The target is the ribonuclease VapC from an unclassified Candidatus Omnitrophota bacterium: MTFLDTNVILRYFVWDDPVKGERARRLFARIHAGRERVMTSVLVVAEVVWVAESQYGYPKVKLIELLQRFLNTPNLEIDRKDLLLAAVNLFELQPIDFIDAYHAVLMQTLGIQQIYSYDTDFDHVAGLRRIEP

The starting binder is an antibody Fv: VH: QVHLVQSGAEVKEPGSSVTVSCKASGGSLSDYGFSWVRQAPGQGLEWMGGIVLVFNVTTSAQRFQGRVTFTADESTTTVYMDLSSLRSDDTAVYYCARLEGEDVDPLHPFHKSSLDSWGQGTLVTVSS VL: EIVMTQSPATLSLSSGERATLSCRASRSVFYGVAWYQQKPGQAPRLLIYDASKLETGFSARFAGSGSGTEFTLTISSLQSEDSAIYYCQQFFPIDDPTFGQGTKVEIK

Here is the predicted structure of the unmutated complex.
């Protein structure tokens, strides 16, 4: 079992370094084939998405495609991958960013209905009540 | 030899839909990816999207989002493109083209992809 | 969107001359470029892949070069059968694959 860090995933997502990108692609080919088992964290996934969006200008439609393909990689373990997949769906359907979509799904799973936030994007999420401090 | 055979020419009314088929003879669909490219009369080439069966991936070009769907039938070794809400500027020759099998990747199915085999083209005319 | 700009639009040369076709990407696509040849009434044919690798069935008179944003297709000794429209295409992963508008090569 090997931990998969942000910068390896990012090279594969964005291909801004073709040498490292190709090496990451070959690693993922081994993962798909069952020759490697890896894990990563929700924090790594969130960081990859944020960097791809904010630093590389990836549009939401492209991020959703990449996330769906990445999260369905066999032999890749992520604690609460189910929440990440649900967050991708909410990210697609609502005008909120991926991190906010993840937190909205987490709150729904935990039965938490209220959030302190200045971000009015949460007003679009059914079953959540945004309040300001 | 080229082994991608497309369905025949069609004349369609505005607002209707068209399905173009592309039969891949001499091989399995699952080892390959397929792109669709169109060319309006006297114009250049425009990528529409495609399908990679081994990874169960479809992708549409953003300008066709919501209007185009790609499907496949393994039993007949045929891939399909469905284009809806037709308008006169959809009049074009529609090509299917095969991606080289070693170039397909589950995250970026069309990255590093080159189109090594092309169908003969299907003229779709949308009456004005 | 990554825009591929080809120049010249038309290249008229005598048989045996060297043809040079340019393709410029609006951002780096590294080596993610292919070239296609299309003759009238025919489907395009893949000519060059990975910027510089010649497809089987084409003469070594064809050569591709470049990386990043600047790409070139050369035909070292132009023959009558080389009259066609040549398209470059990028397939860098941030965007949909896009084609240049084409360069028409014709024999005087």
């Amino acid at each position: 079992m090997t931990f998969l860090d942000t910068n390896v995933i990012l090279r594969y997502f964005v291909w801004d370094d073709p040498v490292k990108g190709e090496r990451a692609r070959r690693l993922f080919a081994r993962i798909h084939a069952g020759r490697e088992r890896v894990m990563t964290s929700v924090l790594v996934v969130a960081e990859v998405v944020w960097v791809a969006e904010s630093q590389y200008g990836y549009p939401k439609v492209k991020l959703i495609e990449l996330l769906q393909r990445f999260l369905n990689t066999p032999n890749l373990e992520i604690d609460r991958k189910d929440l990440l997949l649900a967050a991708v769906n909410l990210f697609e359907l609502q005008p909120i960013d991926f991190i906010d979509a993840y937190h909205a799904v987490l709150m729904q799973t935990l039965g938490i209905q209220q959030i302190y936030s200045y971000d009015t994007d949460f007003d679009h999420v059914a079953g959540l009540r945004r309040i300001e401090p | 030899q080229v082994h991608l055979v497309q369905s025949g020419a069609e004349v369609k009314e505005p607002g209707s839909s068209v399905t173009v088929s592309c039969k891949a003879s001499g091989g399995s669909l699952s080892d390959y990816g397929f792109s669709w490219v169109r060319q309006a009369p006297g114009q250049g080439l425009e990528w529409m999207g495609g399908i990679v069966l081994v990874f169960n991936v479809t992708t549409s070009a953003q300008r066709f989002q919501g209007r185009v769907t790609f499907t496949a039938d393994e039993s007949t070794t045929t891939v399909y493109m469905d284009l809806s809400s037709l308008r006169s500027d959809d009049t074009a020759v529609y090509y299917c083209a095969r991606l080289e099998g070693e170039d397909v990747d589950p995250l970026h199915p069309f990255h590093k992809s080159s189109l090594d085999s092309w169908g003969q083209g299907t003229l779709v005319t949308v009456s004005s | 969107e990554i825009v591929m700009t080809q120049s010249p639009a038309t290249l008229s040369l005598s048989s045996g001359e060297r043809a040079t076709l340019s393709c410029r990407a609006s951002r780096s696509v590294f080596y993610g470029v292919a070239w296609y040849q299309q003759k009238p009434g025919q489907a395009p044919r893949l000519l060059i892949y990975d910027a510089s690798k010649l497809e089987t069935g084409f003469s070594a008179r064809f050569a591709g070069s470049g990386s990043g944003t600047e790409f070139t297709l050369t035909i070292s000794s132009l023959q009558s059968e080389d009259s066609a429209i040549y398209y470059c295409q990028q397939f860098f992963p941030i965007d949909d694959p896009t084609f240049g508008q084409g360069t028409k090569v014709e024999i005087k």

The site is largely helical. CDR-H3 meets a hydrophobic patch of Y12, F13, L66 and F70 and reaches E22, R25, H32 and R69, while the light chain lies against W15, D16, P18, Y58 and K62. Binder residues carry H: (heavy) or L: (light), and target residues have no prefix. Numbering is sequential along each chain. All structures and outcomes here are computed, not measured.

Problem: H:P106 rests against H32. H:L107 touches Y12, F13, L66 and F70, and its backbone hydrogen-bonds to R69. What do H:P106S and H:L107V do together?

Solution: The design ranks worse. Serine only grazes the target, and valine keeps the backbone bond but no longer reaches L66. Smaller side chains probably fill the site less well, though either mutation could be responsible.

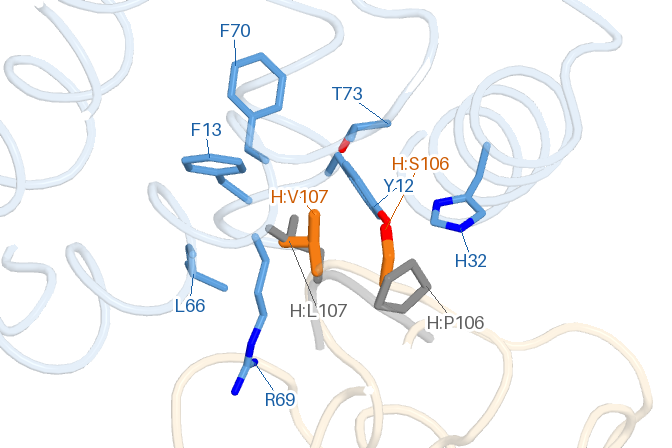
H:P106S and H:L107V near Y12, F13, H32 and R69, with old side chains gray, new ones orange and target residues blue. In every panel, a dashed line is a polar contact in that particular model; only those that persist from model to model count as bonds in the text.

Problem: H:H108 touches F13 and hydrogen-bonds to the backbone of Y12 and F13. How does H:H108F fare?

Solution: It is predicted to destabilize the complex greatly. Phenylalanine contacts Y12, F13 and L66, but the hydrogen bonds vanish and the pose shifts. Histidine's ring nitrogens likely anchor the loop in a way an all-carbon ring cannot.

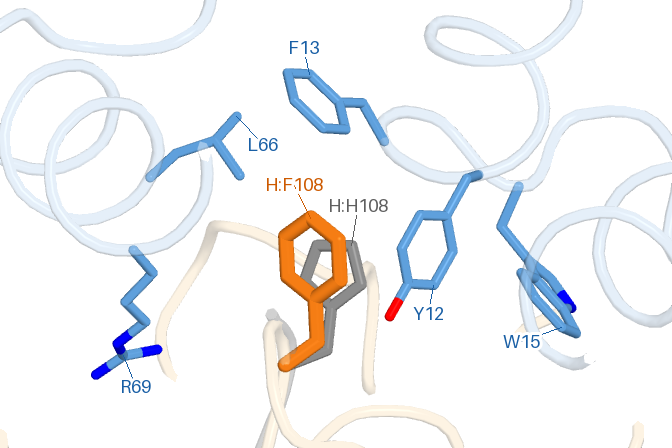
H:H108F beside Y12, F13 and L66.

Problem: H:H111 lies against W15, and L:G32 has no steady target contact. What follows from H:H111Y with L:G32F?

Solution: The pair ranks better and becomes the running best. Tyrosine keeps W15, adds R25 and hydrogen-bonds to E22, while phenylalanine also meets W15. Covering the tryptophan with rings from both chains plausibly helps, although this step cannot divide the credit.

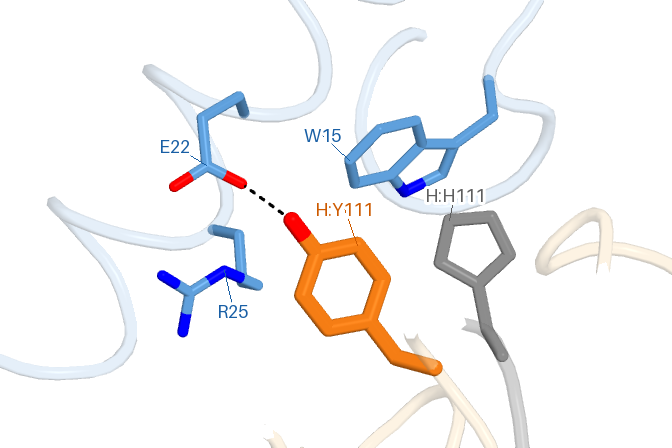
H:H111Y with W15, E22 and R25.

Problem: L:F32 now contacts W15. What happens when L:F32G restores the glycine?

Solution: The reversal is predicted to be harmful, so phenylalanine stays. Glycine offers W15 nothing, and H:Y111 trades its hydrogen bond to E22 for one to W15. The ring seems to contribute in its own right, perhaps also by keeping its neighbors in place.

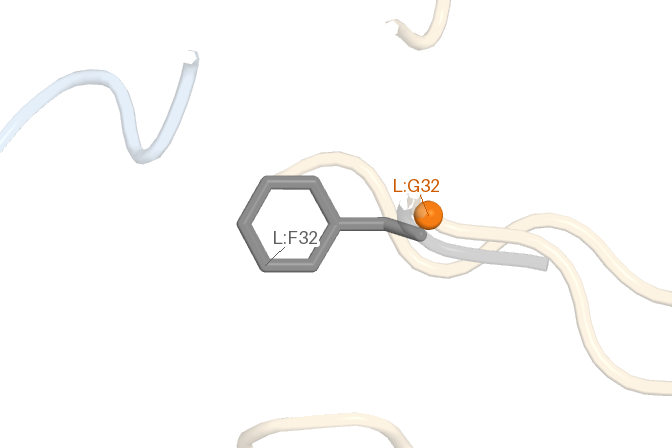
L:F32G, with the old binder laid onto the new pose and no target residue close enough to draw.

Problem: H:P106 touches only H32. What is the effect of H:P106F?

Solution: This mutation is predicted to stabilize the complex and joins the running best. The ring spans H32, R69, N72 and T73, and the H:L107 backbone gains a hydrogen bond to Y12. A broad, flat side chain probably covers surface that proline leaves open.

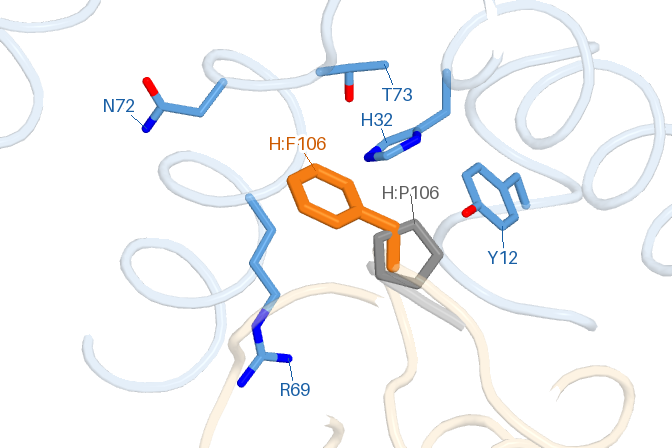
H:P106F among H32, R69, N72 and T73.

Problem: H:Y111 contacts W15 and R25 and hydrogen-bonds to E22 and R25, while L:Y31 touches P18. How do H:Y111D and L:Y31F fare?

Solution: They rank far worse. L:F31 still touches P18, but aspartate gives up all the tyrosine's contacts for a salt bridge with K62. That exchange is the likelier cause, since a short acid cannot cover W15 and may be repelled by E22.

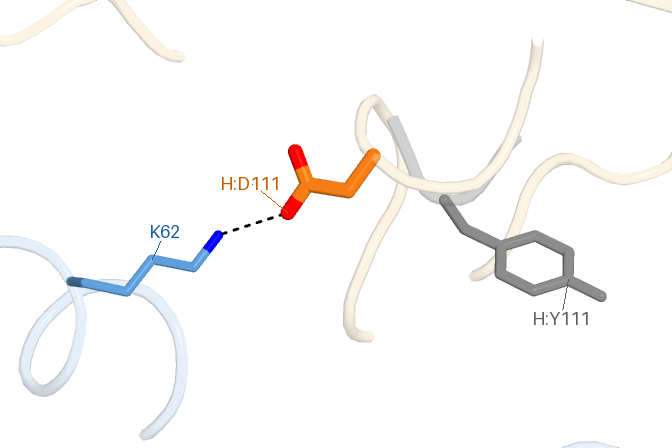
H:Y111D and K62, with the old binder laid onto the new pose.

Problem: H:T58 only brushes R69. H:D105 lies against Y12 and R25 and hydrogen-bonds to Y12. What comes of H:T58E with H:D105T?

Solution: The combination is predicted to be very harmful. Glutamate finds no steady partner. Threonine keeps the hydrogen bond and R25 but packs less against Y12, and H:H108 and H:Y111 lose contacts too. Removing a negative charge beside R25 may matter, though neither mutation is tested alone.

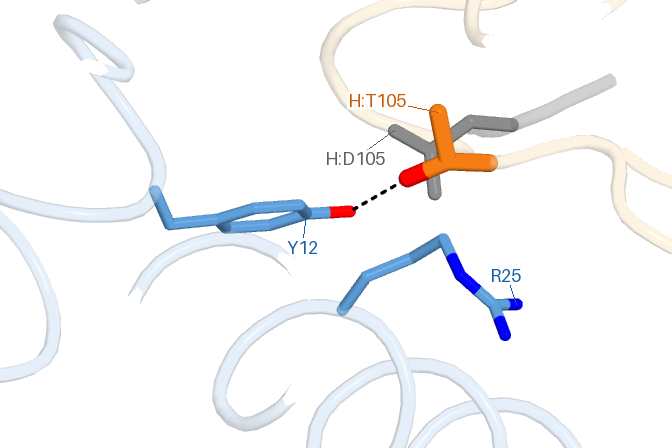
H:D105T next to Y12 and R25.

Problem: L:F30 sits against D16 and P18, and L:V33 has no steady target contact. What do L:F30Y and L:V33L change?

Solution: The ranking holds about level, and the running best stands. Tyrosine keeps P18 and hydrogen-bonds to the D16 backbone, while leucine stays out of contact. The new bond may merely replace one to water.

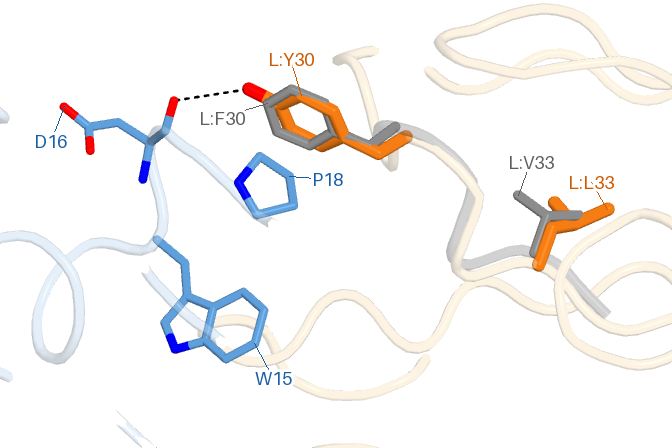
L:F30Y and L:V33L near W15, D16 and P18.

Problem: H:F106 covers H32, R69, N72 and T73, and L:F92 touches W15. What is the result of H:F106Y with L:F92W?

Solution: This design ranks worse. Tyrosine keeps those partners and adds a hydrogen bond to the N72 backbone, but tryptophan only skims V14 and W15, and nearby hydrogen bonds to E22 and K62 disappear. The bulkier ring may fit poorly beside W15, though the tyrosine could share the blame.

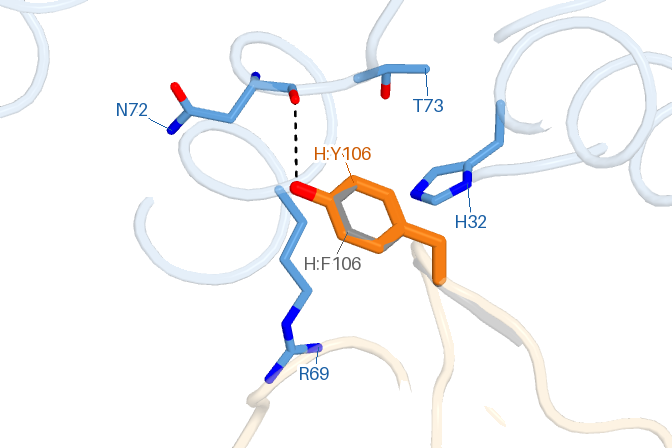
H:F106Y with H32, R69, N72 and T73.

Problem: H:V57 just grazes R69. L:I94 touches V14, and its backbone hydrogen-bonds to K62. How do H:V57I and L:I94P fare?

Solution: Together they are predicted to be helpful, and both enter the running best. Isoleucine settles against R69, while proline keeps V14 and the K62 bond and adds W15. Longer reach in CDR-H2, a stiffer CDR-L3, or both could explain the gain.

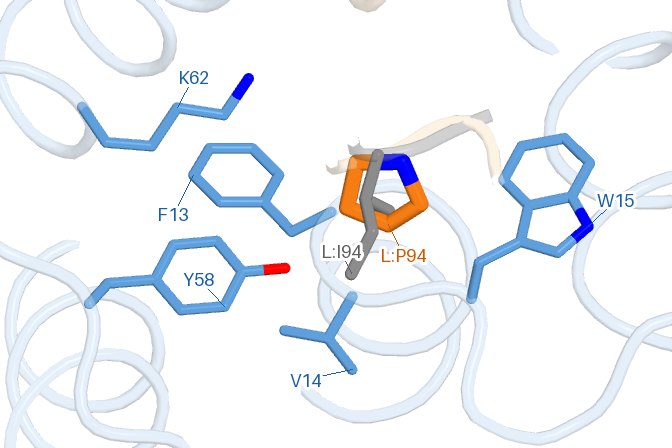
L:I94P near V14, W15 and K62.

Problem: H:F106 still spans H32, R69, N72 and T73, with L:F92 against W15. What about H:F106L plus L:F92Y?

Solution: The pair is predicted to destabilize the complex. Leucine retains only T73, whereas tyrosine keeps W15 and hydrogen-bonds to its backbone. Lost coverage at H:106 is the more likely cause, suggesting that hydrophobicity alone is not enough there.

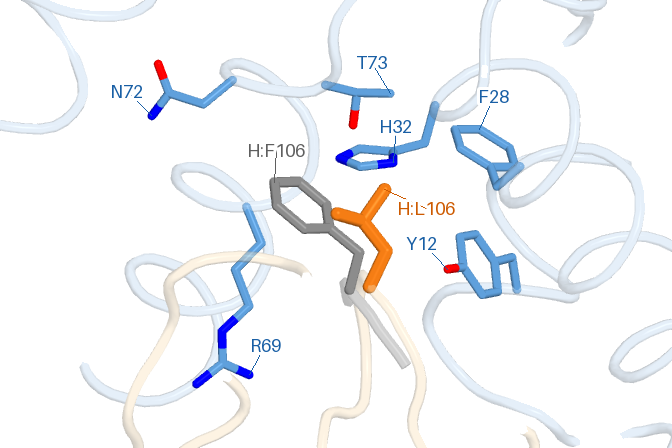
H:F106L near H32, R69, N72 and T73.

Problem: L:F32 lies against W15 and P18. What does L:F32Y do?

Solution: It is predicted to be harmless, without displacing the running best. Tyrosine keeps both contacts and adds a hydrogen bond to W15. Given the result with glycine, the ring appears to matter more than the hydroxyl.

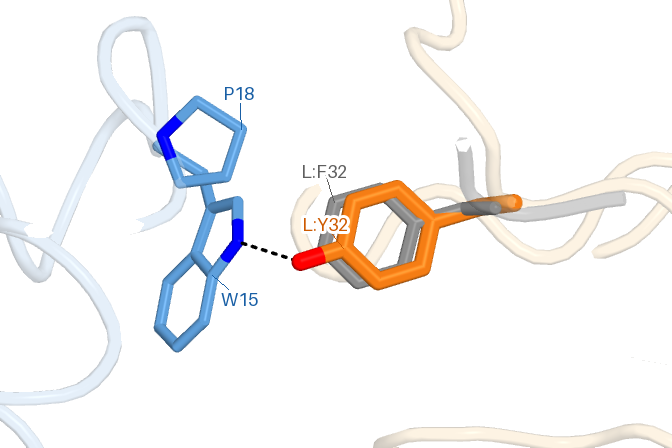
L:F32Y beside W15 and P18.

Problem: H:L115 has no steady target contact, and L:F92 touches W15. What happens with H:L115F and L:F92L?

Solution: The design ranks about the same and is not adopted. H:F115 remains out of contact, and leucine only brushes W15. L:P94 exchanges W15 for Y58 and L66, and L:D96 forms a salt bridge with K62, so gains may offset losses.

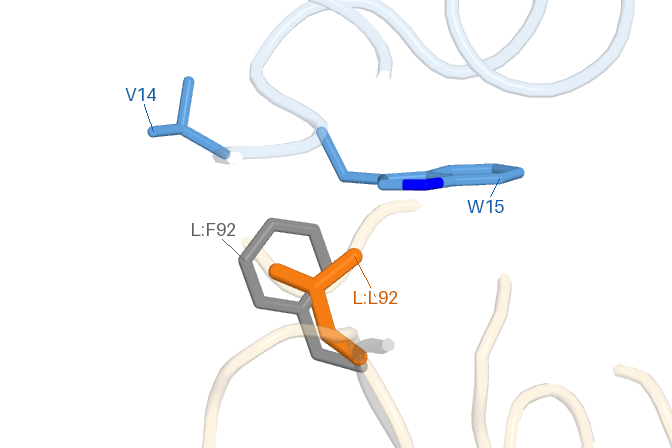
L:F92L near V14 and W15.

Problem: H:F106 contacts H32, R69, N72 and T73, and L:F30 contacts D16 and P18. How does H:F106N with L:F30Y fare?

Solution: It ranks worse. Asparagine replaces the broad ring contact with a hydrogen bond to the R69 backbone, and tyrosine again bonds to the D16 backbone. Since L:F30Y was part of a neutral step earlier, asparagine is the probable cause.

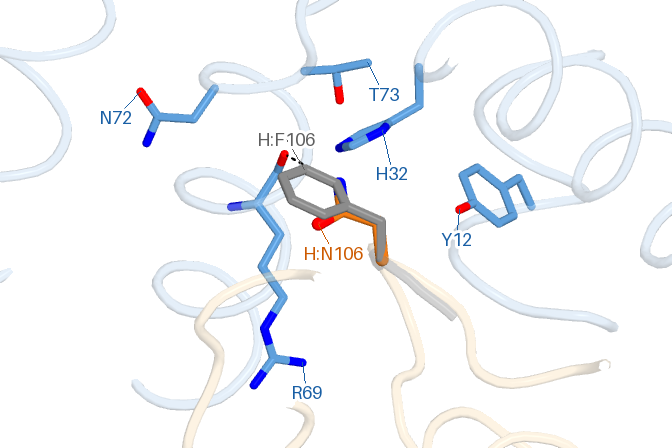
H:F106N near H32, R69, N72 and T73.

The best design overall carries H:V57I, H:P106F, H:H111Y, L:G32F and L:I94P. It ranks far better than the start, and its interface is predicted with confidence: VH: QVHLVQSGAEVKEPGSSVTVSCKASGGSLSDYGFSWVRQAPGQGLEWMGGIVLVFNITTSAQRFQGRVTFTADESTTTVYMDLSSLRSDDTAVYYCARLEGEDVDFLHPFYKSSLDSWGQGTLVTVSS VL: EIVMTQSPATLSLSSGERATLSCRASRSVFYFVAWYQQKPGQAPRLLIYDASKLETGFSARFAGSGSGTEFTLTISSLQSEDSAIYYCQQFFPPDDPTFGQGTKVEIK

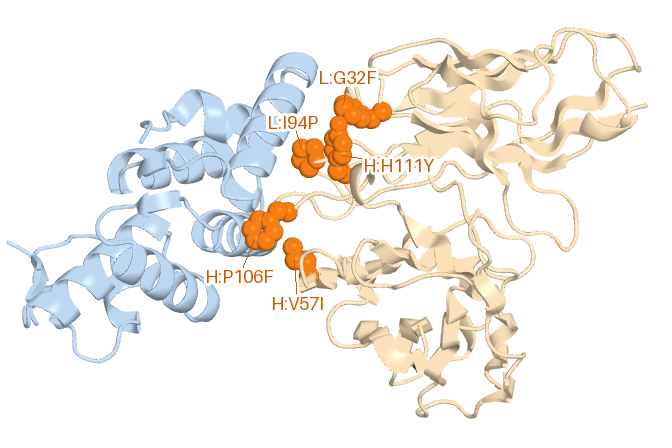
The final complex, with the target pale blue, the binder pale orange and side chains that differ from the start as orange spheres.

The predictions favor a CDR-H3 that combines close packing with polar anchors. H:L107 fills the patch of Y12, F13, L66 and F70, H:H108 bonds to the target backbone, and H:D105 sits by Y12 and R25. Phenylalanine at H:106 covers H32, R69, N72 and T73. Around W15 they favor tyrosine at H:111, which also reaches E22, and phenylalanine or tyrosine at L:32. Isoleucine at H:57 against R69 and proline at L:94 against V14 and W15 are favored as a pair.

The predictions argue against phenylalanine at H:108 and glycine at L:32. Less certainly, because these mutations come in pairs, they disfavor smaller side chains at H:106 and H:107, threonine at H:105, aspartate at H:111 and tryptophan at L:92. Adding a hydroxyl to a ring already in contact brings no predicted gain in these steps, even when it makes a new hydrogen bond.